# Editing a minibinder against a Chromobacterium solute-binding protein

The target was the solute-binding protein family 3/N-terminal domain-containing protein from Chromobacterium.

Target sequence: MTALSAHGANESTLRCAPSGALYDYRWALLKLALDHTRPTGSPYRIDQVDSSRTTQSRLMAMMQAGALDVMALPPNPEREAHMRPIRVDILRGMLGYRVLLIRKSDAAWFQRLQPVDLKSKIKLGFNSQWADLAILQANGFQVVASPGYEGLFAMLDARRFDAFPRGLNEFSKELTQYGSRYPELAVDKTYAFFTPYPVYFWVRRGNEALARQIENGLNLALRDGSFKKLFIQYHQQEISLLKRENHRVLFLNNPMLPRQGADQDYSWWLPKSVKIERLP

Starting binder sequence: SEKEERKARLKGFMKTLKKLMKEAGVDPDDVEDEDDDDSSSSEYDQDEGEGQAASLLAYLKEVKTLSPLARRQLLQNVLRIVRREQRLVAAE

Here is the predicted structure of the unmutated complex.
């Protein structure tokens, strides 16, 4: 007999991935959700598994083998087939917002372009191995793809392409790191992209007890406002940036999703003045 | 085994992909493989592998509004993804 009794004298451990500072919010939200649903006196902790050199396919194998308890990742058909999602978008759509790094000298050109002209007149640059390349291509953009991440900033500066789409949590760090080398680079003030890009918690298929605890906890945190409070606490800088910018936001279909999230509420982070426009 | 099931699915993806590439006028032998870049470690930078290939092939079968250029670029991208997954499975 092993049970351990997972009685209240022993602390349960939930092993979670991915790890790193970019994911701290996801695990803070998991803790918030579980604090709403676990019995009083049932201690636990969340351990982030080092995932810095582990593919997402290997992380899924670890979960199936019992070495990983919770993942926080976007859906795809492989994850849908092998794991149990908790279908609450923990980033509330914000992961799908992309700004465009451009050359400062081209800002007026972008301002004069109409959305119908973007696919024919603008070349995007992107890494040839990144998942979002396919999203850009599926929406009809011309993309100059390169395997060299750092080289993409040099290529933008050298006019090899016209815009490099980057996430809200990425571009500030990149401008800080590369901006002195490439002082011409800036964020375009005219256009941004939005694509549906939900992030769910995932547990091992068959672990309905944990799945329901997380789901019920998220719903309780939503109802009592603590979910929104935590979201804003972690994403203040991104939300403040979006209030200062007045982008025309163009919708890109995400071919990885069976449905595009047409009815989602983005009001926690997207200013009311911003409309998401269809890409012609 | 799981390894053999993955090999079979990837082989099927390759057959579907080659058919679509032939219809689009793309020769798979003209598409170069690329080396991985170890510096690509962000939420937007993750390689999603076999699931991504499956989704993109389904999309390419149904999409009606892609320009010929965009379709060819996407097919080349999917080919690189499938080849990389086949190499990973073979190395296990």

Every structure described here, and every gain, loss or lack of change, is a computed estimate rather than a measurement.

## Step 1: Glu43Leu

Glu43Leu, in the binder's loop, left predicted affinity about the same. The glutamate had only grazed target Leu22, Tyr23 and Glu170. Leu43 hydrogen-bonded to target Tyr23 through its backbone, an interaction that needs no hydrophobic side chain, while binder Tyr44 gained a hydrogen bond to target Asn169. These additions brought no clear benefit, and the starting design remained the running best.

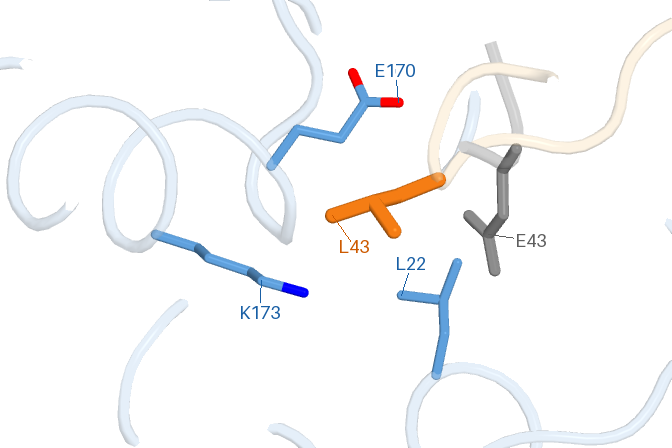
Glu43Leu near target Leu22, Glu170 and Lys173, with the old binder laid onto the new pose, the old side chain gray, the new one orange and target residues blue. These views use one predicted model apiece and draw its polar contacts as dashes; only those that persist from model to model count as bonds in the text.

## Step 2: Glu50Leu

Predicted affinity rose with Glu50Leu, in the binder's second helix. Glu50 had placed a negative charge close to another, on target Glu78. Leucine packed against that residue instead, binder Arg9 formed a salt bridge with it, and binder Ala54 settled against target Pro77. Relief of charge repulsion was a plausible cause, perhaps helped by the new contacts. This design became the running best.

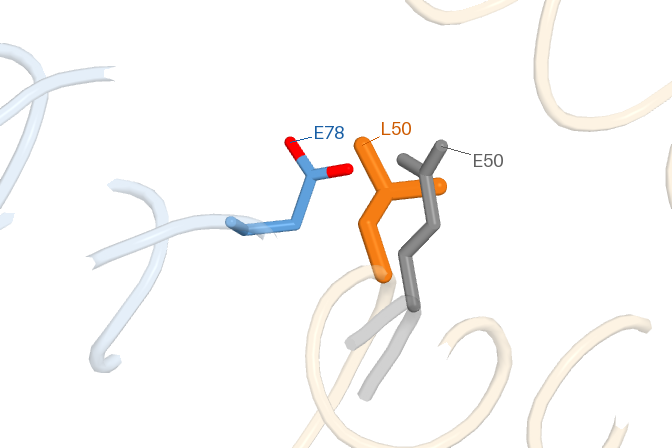
Glu50Leu beside target Glu78.

## Step 3: Gln46Glu

The loop edit Gln46Glu was neither favored nor disfavored by the calculation. Both residues hydrogen-bonded through their backbone to target Gln56. Glutamate traded packing against target Trp130 for Pro74, adding a salt bridge to Arg26 and a backbone hydrogen bond to Arg79. Binder Glu48 also engaged target Ser57. The cost of stripping water from another charge may have offset these gains, and the edit was not kept.

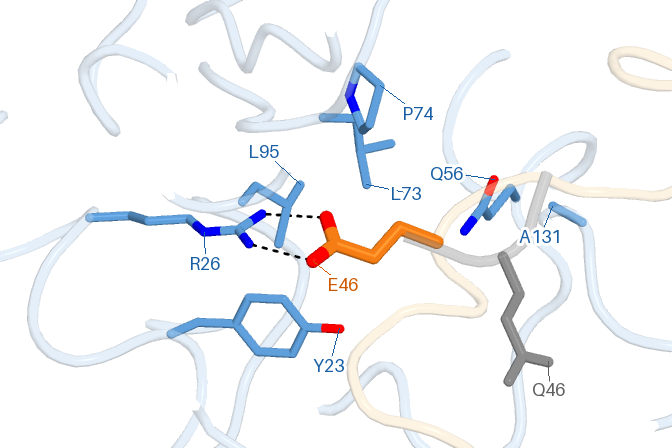
Gln46Glu among target residues including Arg26, Gln56 and Pro74.

## Step 4: Asp35Leu

Predicted affinity held roughly steady with Asp35Leu, also in the loop. The backbone hydrogen bond to target Gln129 survived, and leucine added nonpolar contact with target Pro147. Elsewhere, binder Asp47 lost its interactions with target Asn76 and Arg79. Gain and loss may have balanced, or neither may have mattered much. Asp35 stayed.

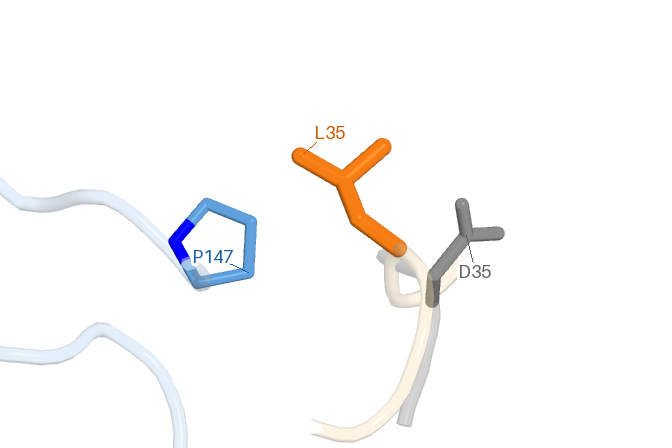
Asp35Leu next to target Pro147.

## Step 5: Leu74Phe

Leu74Phe, in the third helix, made the design less likely to bind, by the model. Leucine had rested against Ala134, Gln137 and Ala138 on a target helix, whereas phenylalanine missed Ala134. Among other shifts, binder Gln73 lost its packing against target Gln137, and binder Arg6 approached the like-charged target Arg58. The rigid ring probably fitted this alanine-lined surface less closely, and the edit was dropped.

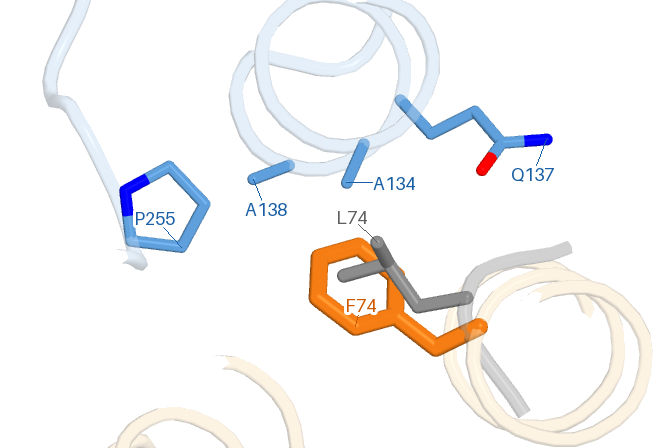
Leu74Phe with target Ala134, Gln137, Ala138 and Pro255.

## Step 6: Tyr59Arg

Predicted affinity fell sharply with Tyr59Arg, in the second helix. Tyrosine had lain against target Ala138 and Pro255, nonpolar residues well suited to an aromatic face. The arginine variant could not be placed reliably on the target, so its contacts were unknown. A flexible, charged chain was presumably a poor substitute for the ring. The running best kept Tyr59.

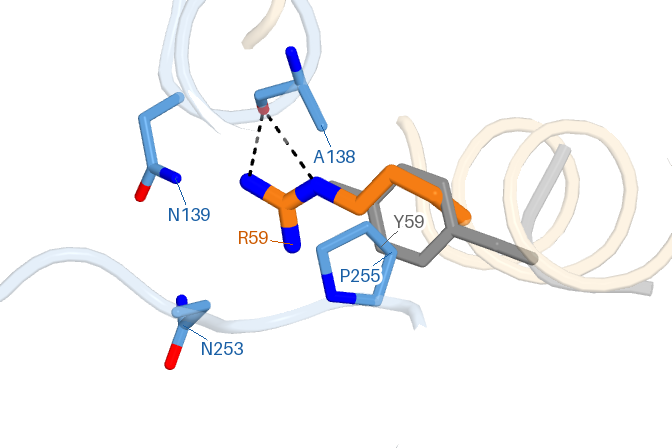
Tyr59Arg with target Ala138, Asn139, Asn253 and Pro255.

## Step 7: Leu74Ile

Leu74Ile was disfavored by the calculation. Of leucine's target partners, Ala134, Gln137 and Ala138, isoleucine retained only Ala138. Binder Asp47 also let go of target Asn76 and Arg79, although that had happened without penalty in step 4. Isoleucine matches leucine in size but branches nearer the backbone. Together with the phenylalanine result, this suggested that the site required a particular shape as well as hydrophobicity. Leu74 was retained.

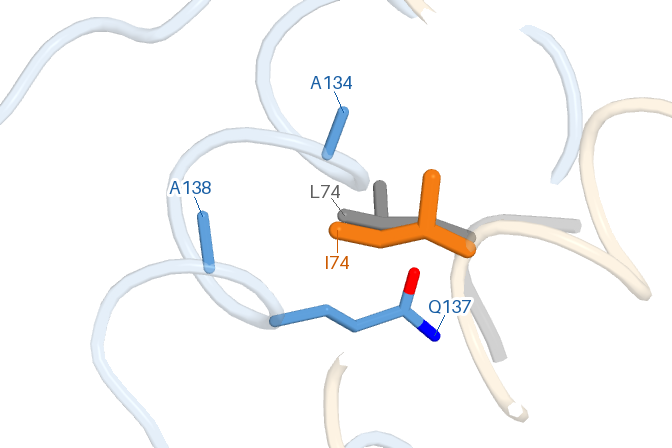
Leu74Ile facing target Ala134, Gln137 and Ala138.

## Step 8: Tyr59His

With Tyr59His, predicted affinity decreased. Histidine preserved the packing against target Ala138 and Pro255 and hydrogen-bonded to the Ala138 backbone, but binder Asp47 and Gln73 lost packing against target Asn76 and Gln137, respectively. The penalty was milder than for arginine, consistent with a smaller, more polar ring supplying part of what tyrosine offered. The edit was set aside.

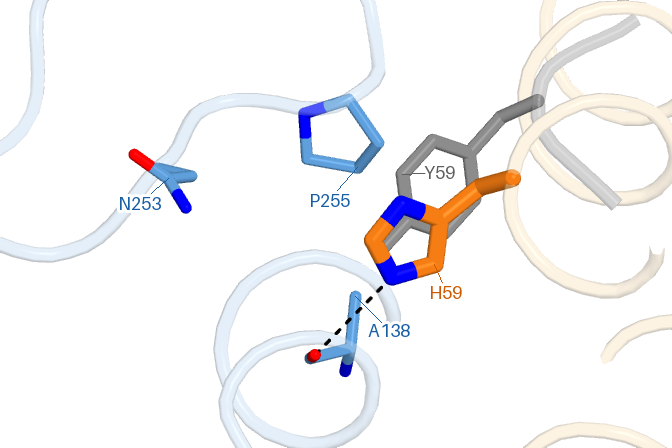
Tyr59His alongside target Ala138, Asn253 and Pro255.

## Step 9: Glu34Gly

After the loop edit Glu34Gly, the design was about as likely to bind, by the model. Glutamate had hydrogen-bonded to target Ser128, while glycine merely brushed target Gln129. That bond apparently contributed little, as is common when water can satisfy the same groups. The running best was unchanged.

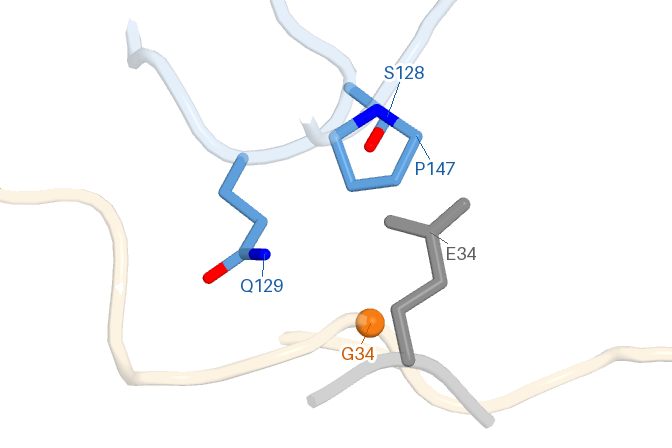
Glu34Gly near target Ser128, Gln129 and Pro147.

## Step 10: Asp45Thr

Asp45Thr, further along the loop, made no appreciable difference to predicted affinity. Aspartate had formed a salt bridge with target Arg26 and touched Pro74. Threonine leaned on target Trp130 instead, and binder Gln46 gained a hydrogen bond to target Tyr23. The new contacts may have compensated for the lost ion pair, but the edit was not carried forward.

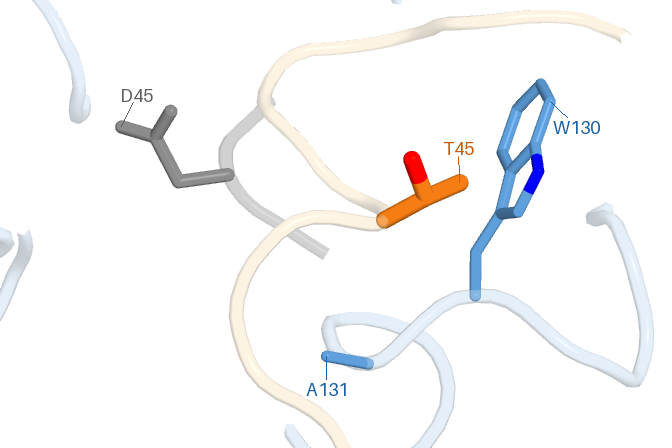
Asp45Thr near target Trp130 and Ala131, with the old binder laid onto the new pose.

## Step 11: Asn77Ser

Predicted affinity fell with Asn77Ser, in the third helix. Asparagine had both packed against target Leu133 and hydrogen-bonded to target Gln137. Serine scarcely reached either, and binder Leu56 lost contact with target Met256. Although serine can form hydrogen bonds, it was probably too short to span this gap. Asn77 stayed.

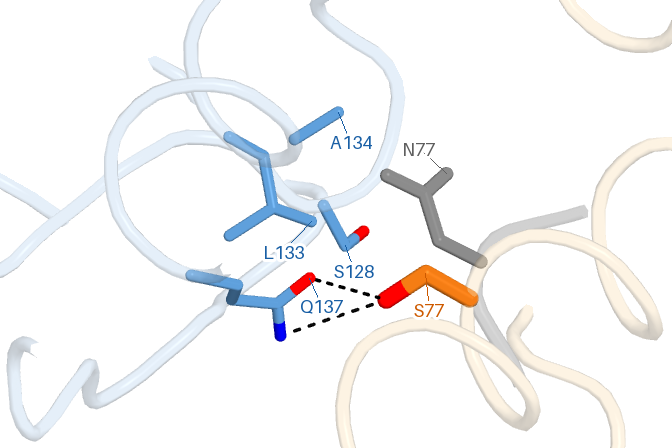
Asn77Ser with target Ser128, Leu133, Ala134 and Gln137.

## Step 12: Ala58Arg

Ala58Arg, in the second helix, was favored by the calculation. Alanine had made no lasting contact with the target. Arginine reached a target loop, hydrogen-bonding to the backbone of Pro255 and Leu257 and packing against Pro258. Among other changes, binder Ser55 gained a hydrogen bond to the backbone of target Met256. Arginine's length and hydrogen-bond donors likely suited the loop's free carbonyls. The edit joined Glu50Leu in the running best.

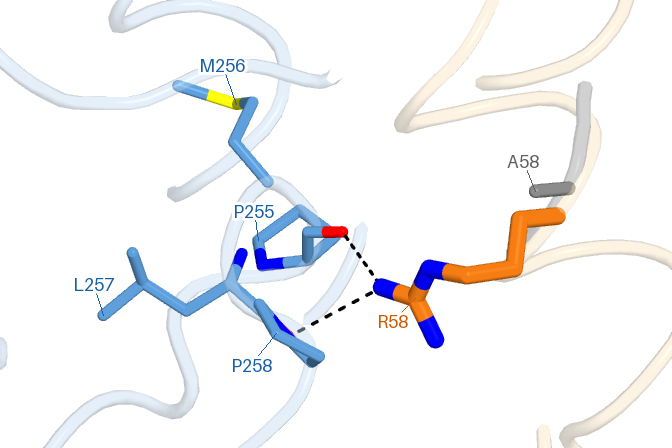
Ala58Arg beside target Pro255, Met256, Leu257 and Pro258.

## Step 13: Glu48Gln

Predicted affinity increased with the loop edit Glu48Gln. Glutamate had made a hydrogen bond to target Asn76 and a salt bridge to Arg79. Glutamine changed partners, nestling against target Gln129, Trp130 and Ala131 and hydrogen-bonding to the Trp130 backbone. A neutral amide is easier to bury than a carboxylate and can donate hydrogen bonds, which may explain the gain.

Binder Glu43, Leu69 and Gln73 also gained contacts, while Leu50 and Ala54 lost the packing acquired in step 2. This variant became the running best.

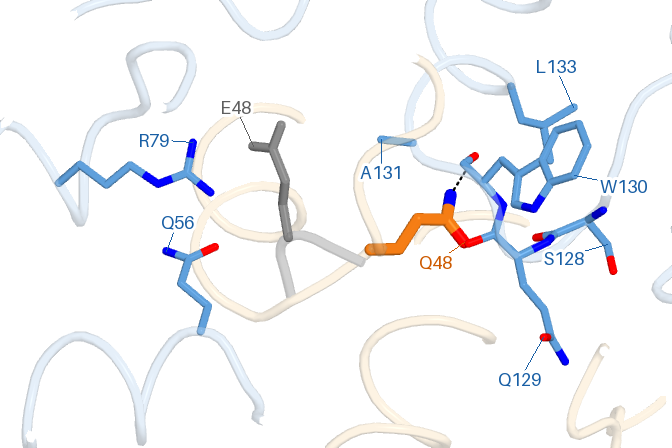
Glu48Gln among target residues including Arg79, Gln129, Trp130 and Ala131.

## Step 14: Asp45Asn

Asp45Asn made the design far less likely to bind, by the model. In the running best, Asp45 now lay against target Trp130, and asparagine did the same. Further away, binder Ala70 shifted from target Ala138 to Gly140, and binder Gln73 lost its hydrogen bond to the backbone of target Phe141. The local contacts did not explain so large a drop. Charge might have mattered, but neutral threonine had been tolerated in an earlier design. The edit was discarded.

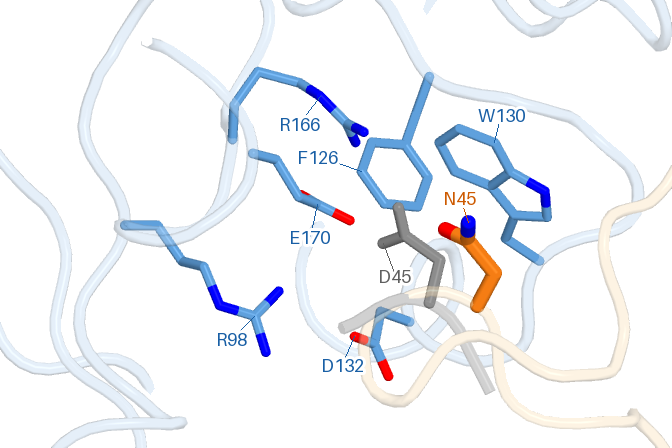
Asp45Asn amid target residues including Arg98, Trp130 and Arg166.

## Step 15: Tyr44Ser

Predicted affinity decreased with Tyr44Ser, in the loop. Tyrosine had fitted against target Leu95, Arg98, Gly167 and Glu170, whereas serine made only glancing contact with target Arg98, Ala131, Asp132 and Glu170. Binder Leu69 and Gln73 also lost their recently gained contacts. Removing the broad ring probably left this site underfilled, and Tyr44 was kept.

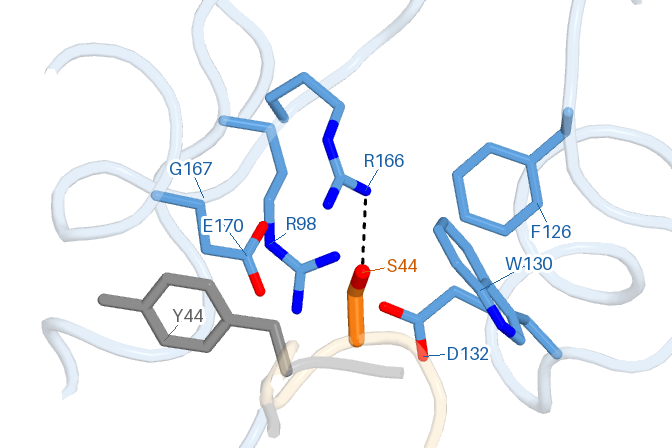
Tyr44Ser with target residues including Arg98, Asp132, Gly167 and Glu170.

## Step 16: Asp47Tyr

The loop edit Asp47Tyr was strongly disfavored by the calculation. Aspartate had only skimmed target Ala131, and tyrosine found no stable partner, so direct contacts did not account for the result. As in step 14, binder Ala70 moved from target Ala138 to Gly140, and binder Gln73 lost hydrogen bonding, here to both target Gln137 and Phe141. The edit may have altered the loop and thereby the seating of the third helix. It was not adopted.

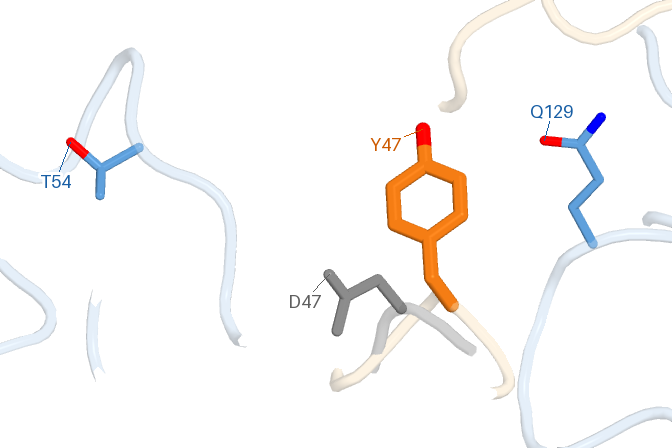
Asp47Tyr near target Thr54 and Gln129.

## The final design

The best design overall, from step 13, combined Glu50Leu, Ala58Arg and Glu48Gln. Its predicted affinity was far above that of the starting design, and its interface was modelled with confidence.

Final binder sequence: SEKEERKARLKGFMKTLKKLMKEAGVDPDDVEDEDDDDSSSSEYDQDQGLGQAASLLRYLKEVKTLSPLARRQLLQNVLRIVRREQRLVAAE

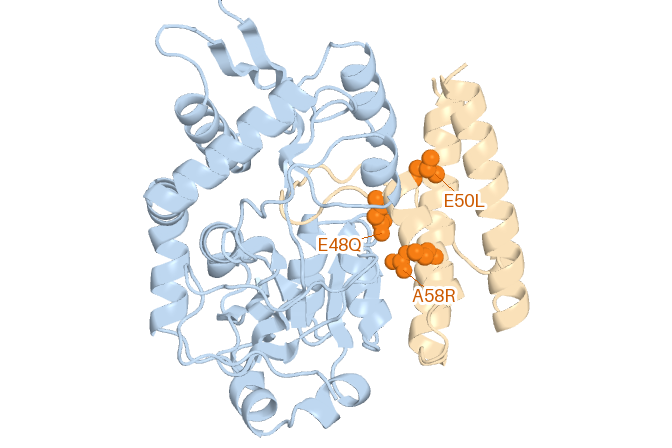
The whole final complex, with the target pale blue, the binder pale orange and side chains that differ from the start as orange spheres.

## What this target wants from a binder

The predictions favored a close fit against the target's helical Leu133, Ala134, Gln137 and Ala138 and the nearby Pro255. On the binder, that meant a large aromatic ring at Tyr59, leucine's particular shape at Leu74, and an amide with enough reach at Asn77. Binder Gln52, Ser55, Leu56 and Gln73 also lined the final interface but were never edited. In the binder's loop, the calculation preferred the ring of Tyr44 against target Leu95 and Arg98, and a neutral Gln48 beside target Trp130.

The predictions also favored uncharged binder Leu50 over an acid near target Glu78, which paired with binder Arg9, and a long hydrogen-bond donor at binder Arg58. Neither Leu50 nor Arg58 was among the final design's steady contacts, so their benefit could not be tied firmly to the contacts they first made.

The changes to avoid, by the model, were shrinking or removing the binder's interface tyrosine rings, reshaping Leu74, shortening Asn77 and, in the final design, introducing Asp45Asn or Asp47Tyr. Removing a negative charge from the loop was favored at Glu48, made little difference at Glu34, Asp35 or Glu43, and was sometimes costly elsewhere, so each acidic residue had to be judged in its own setting.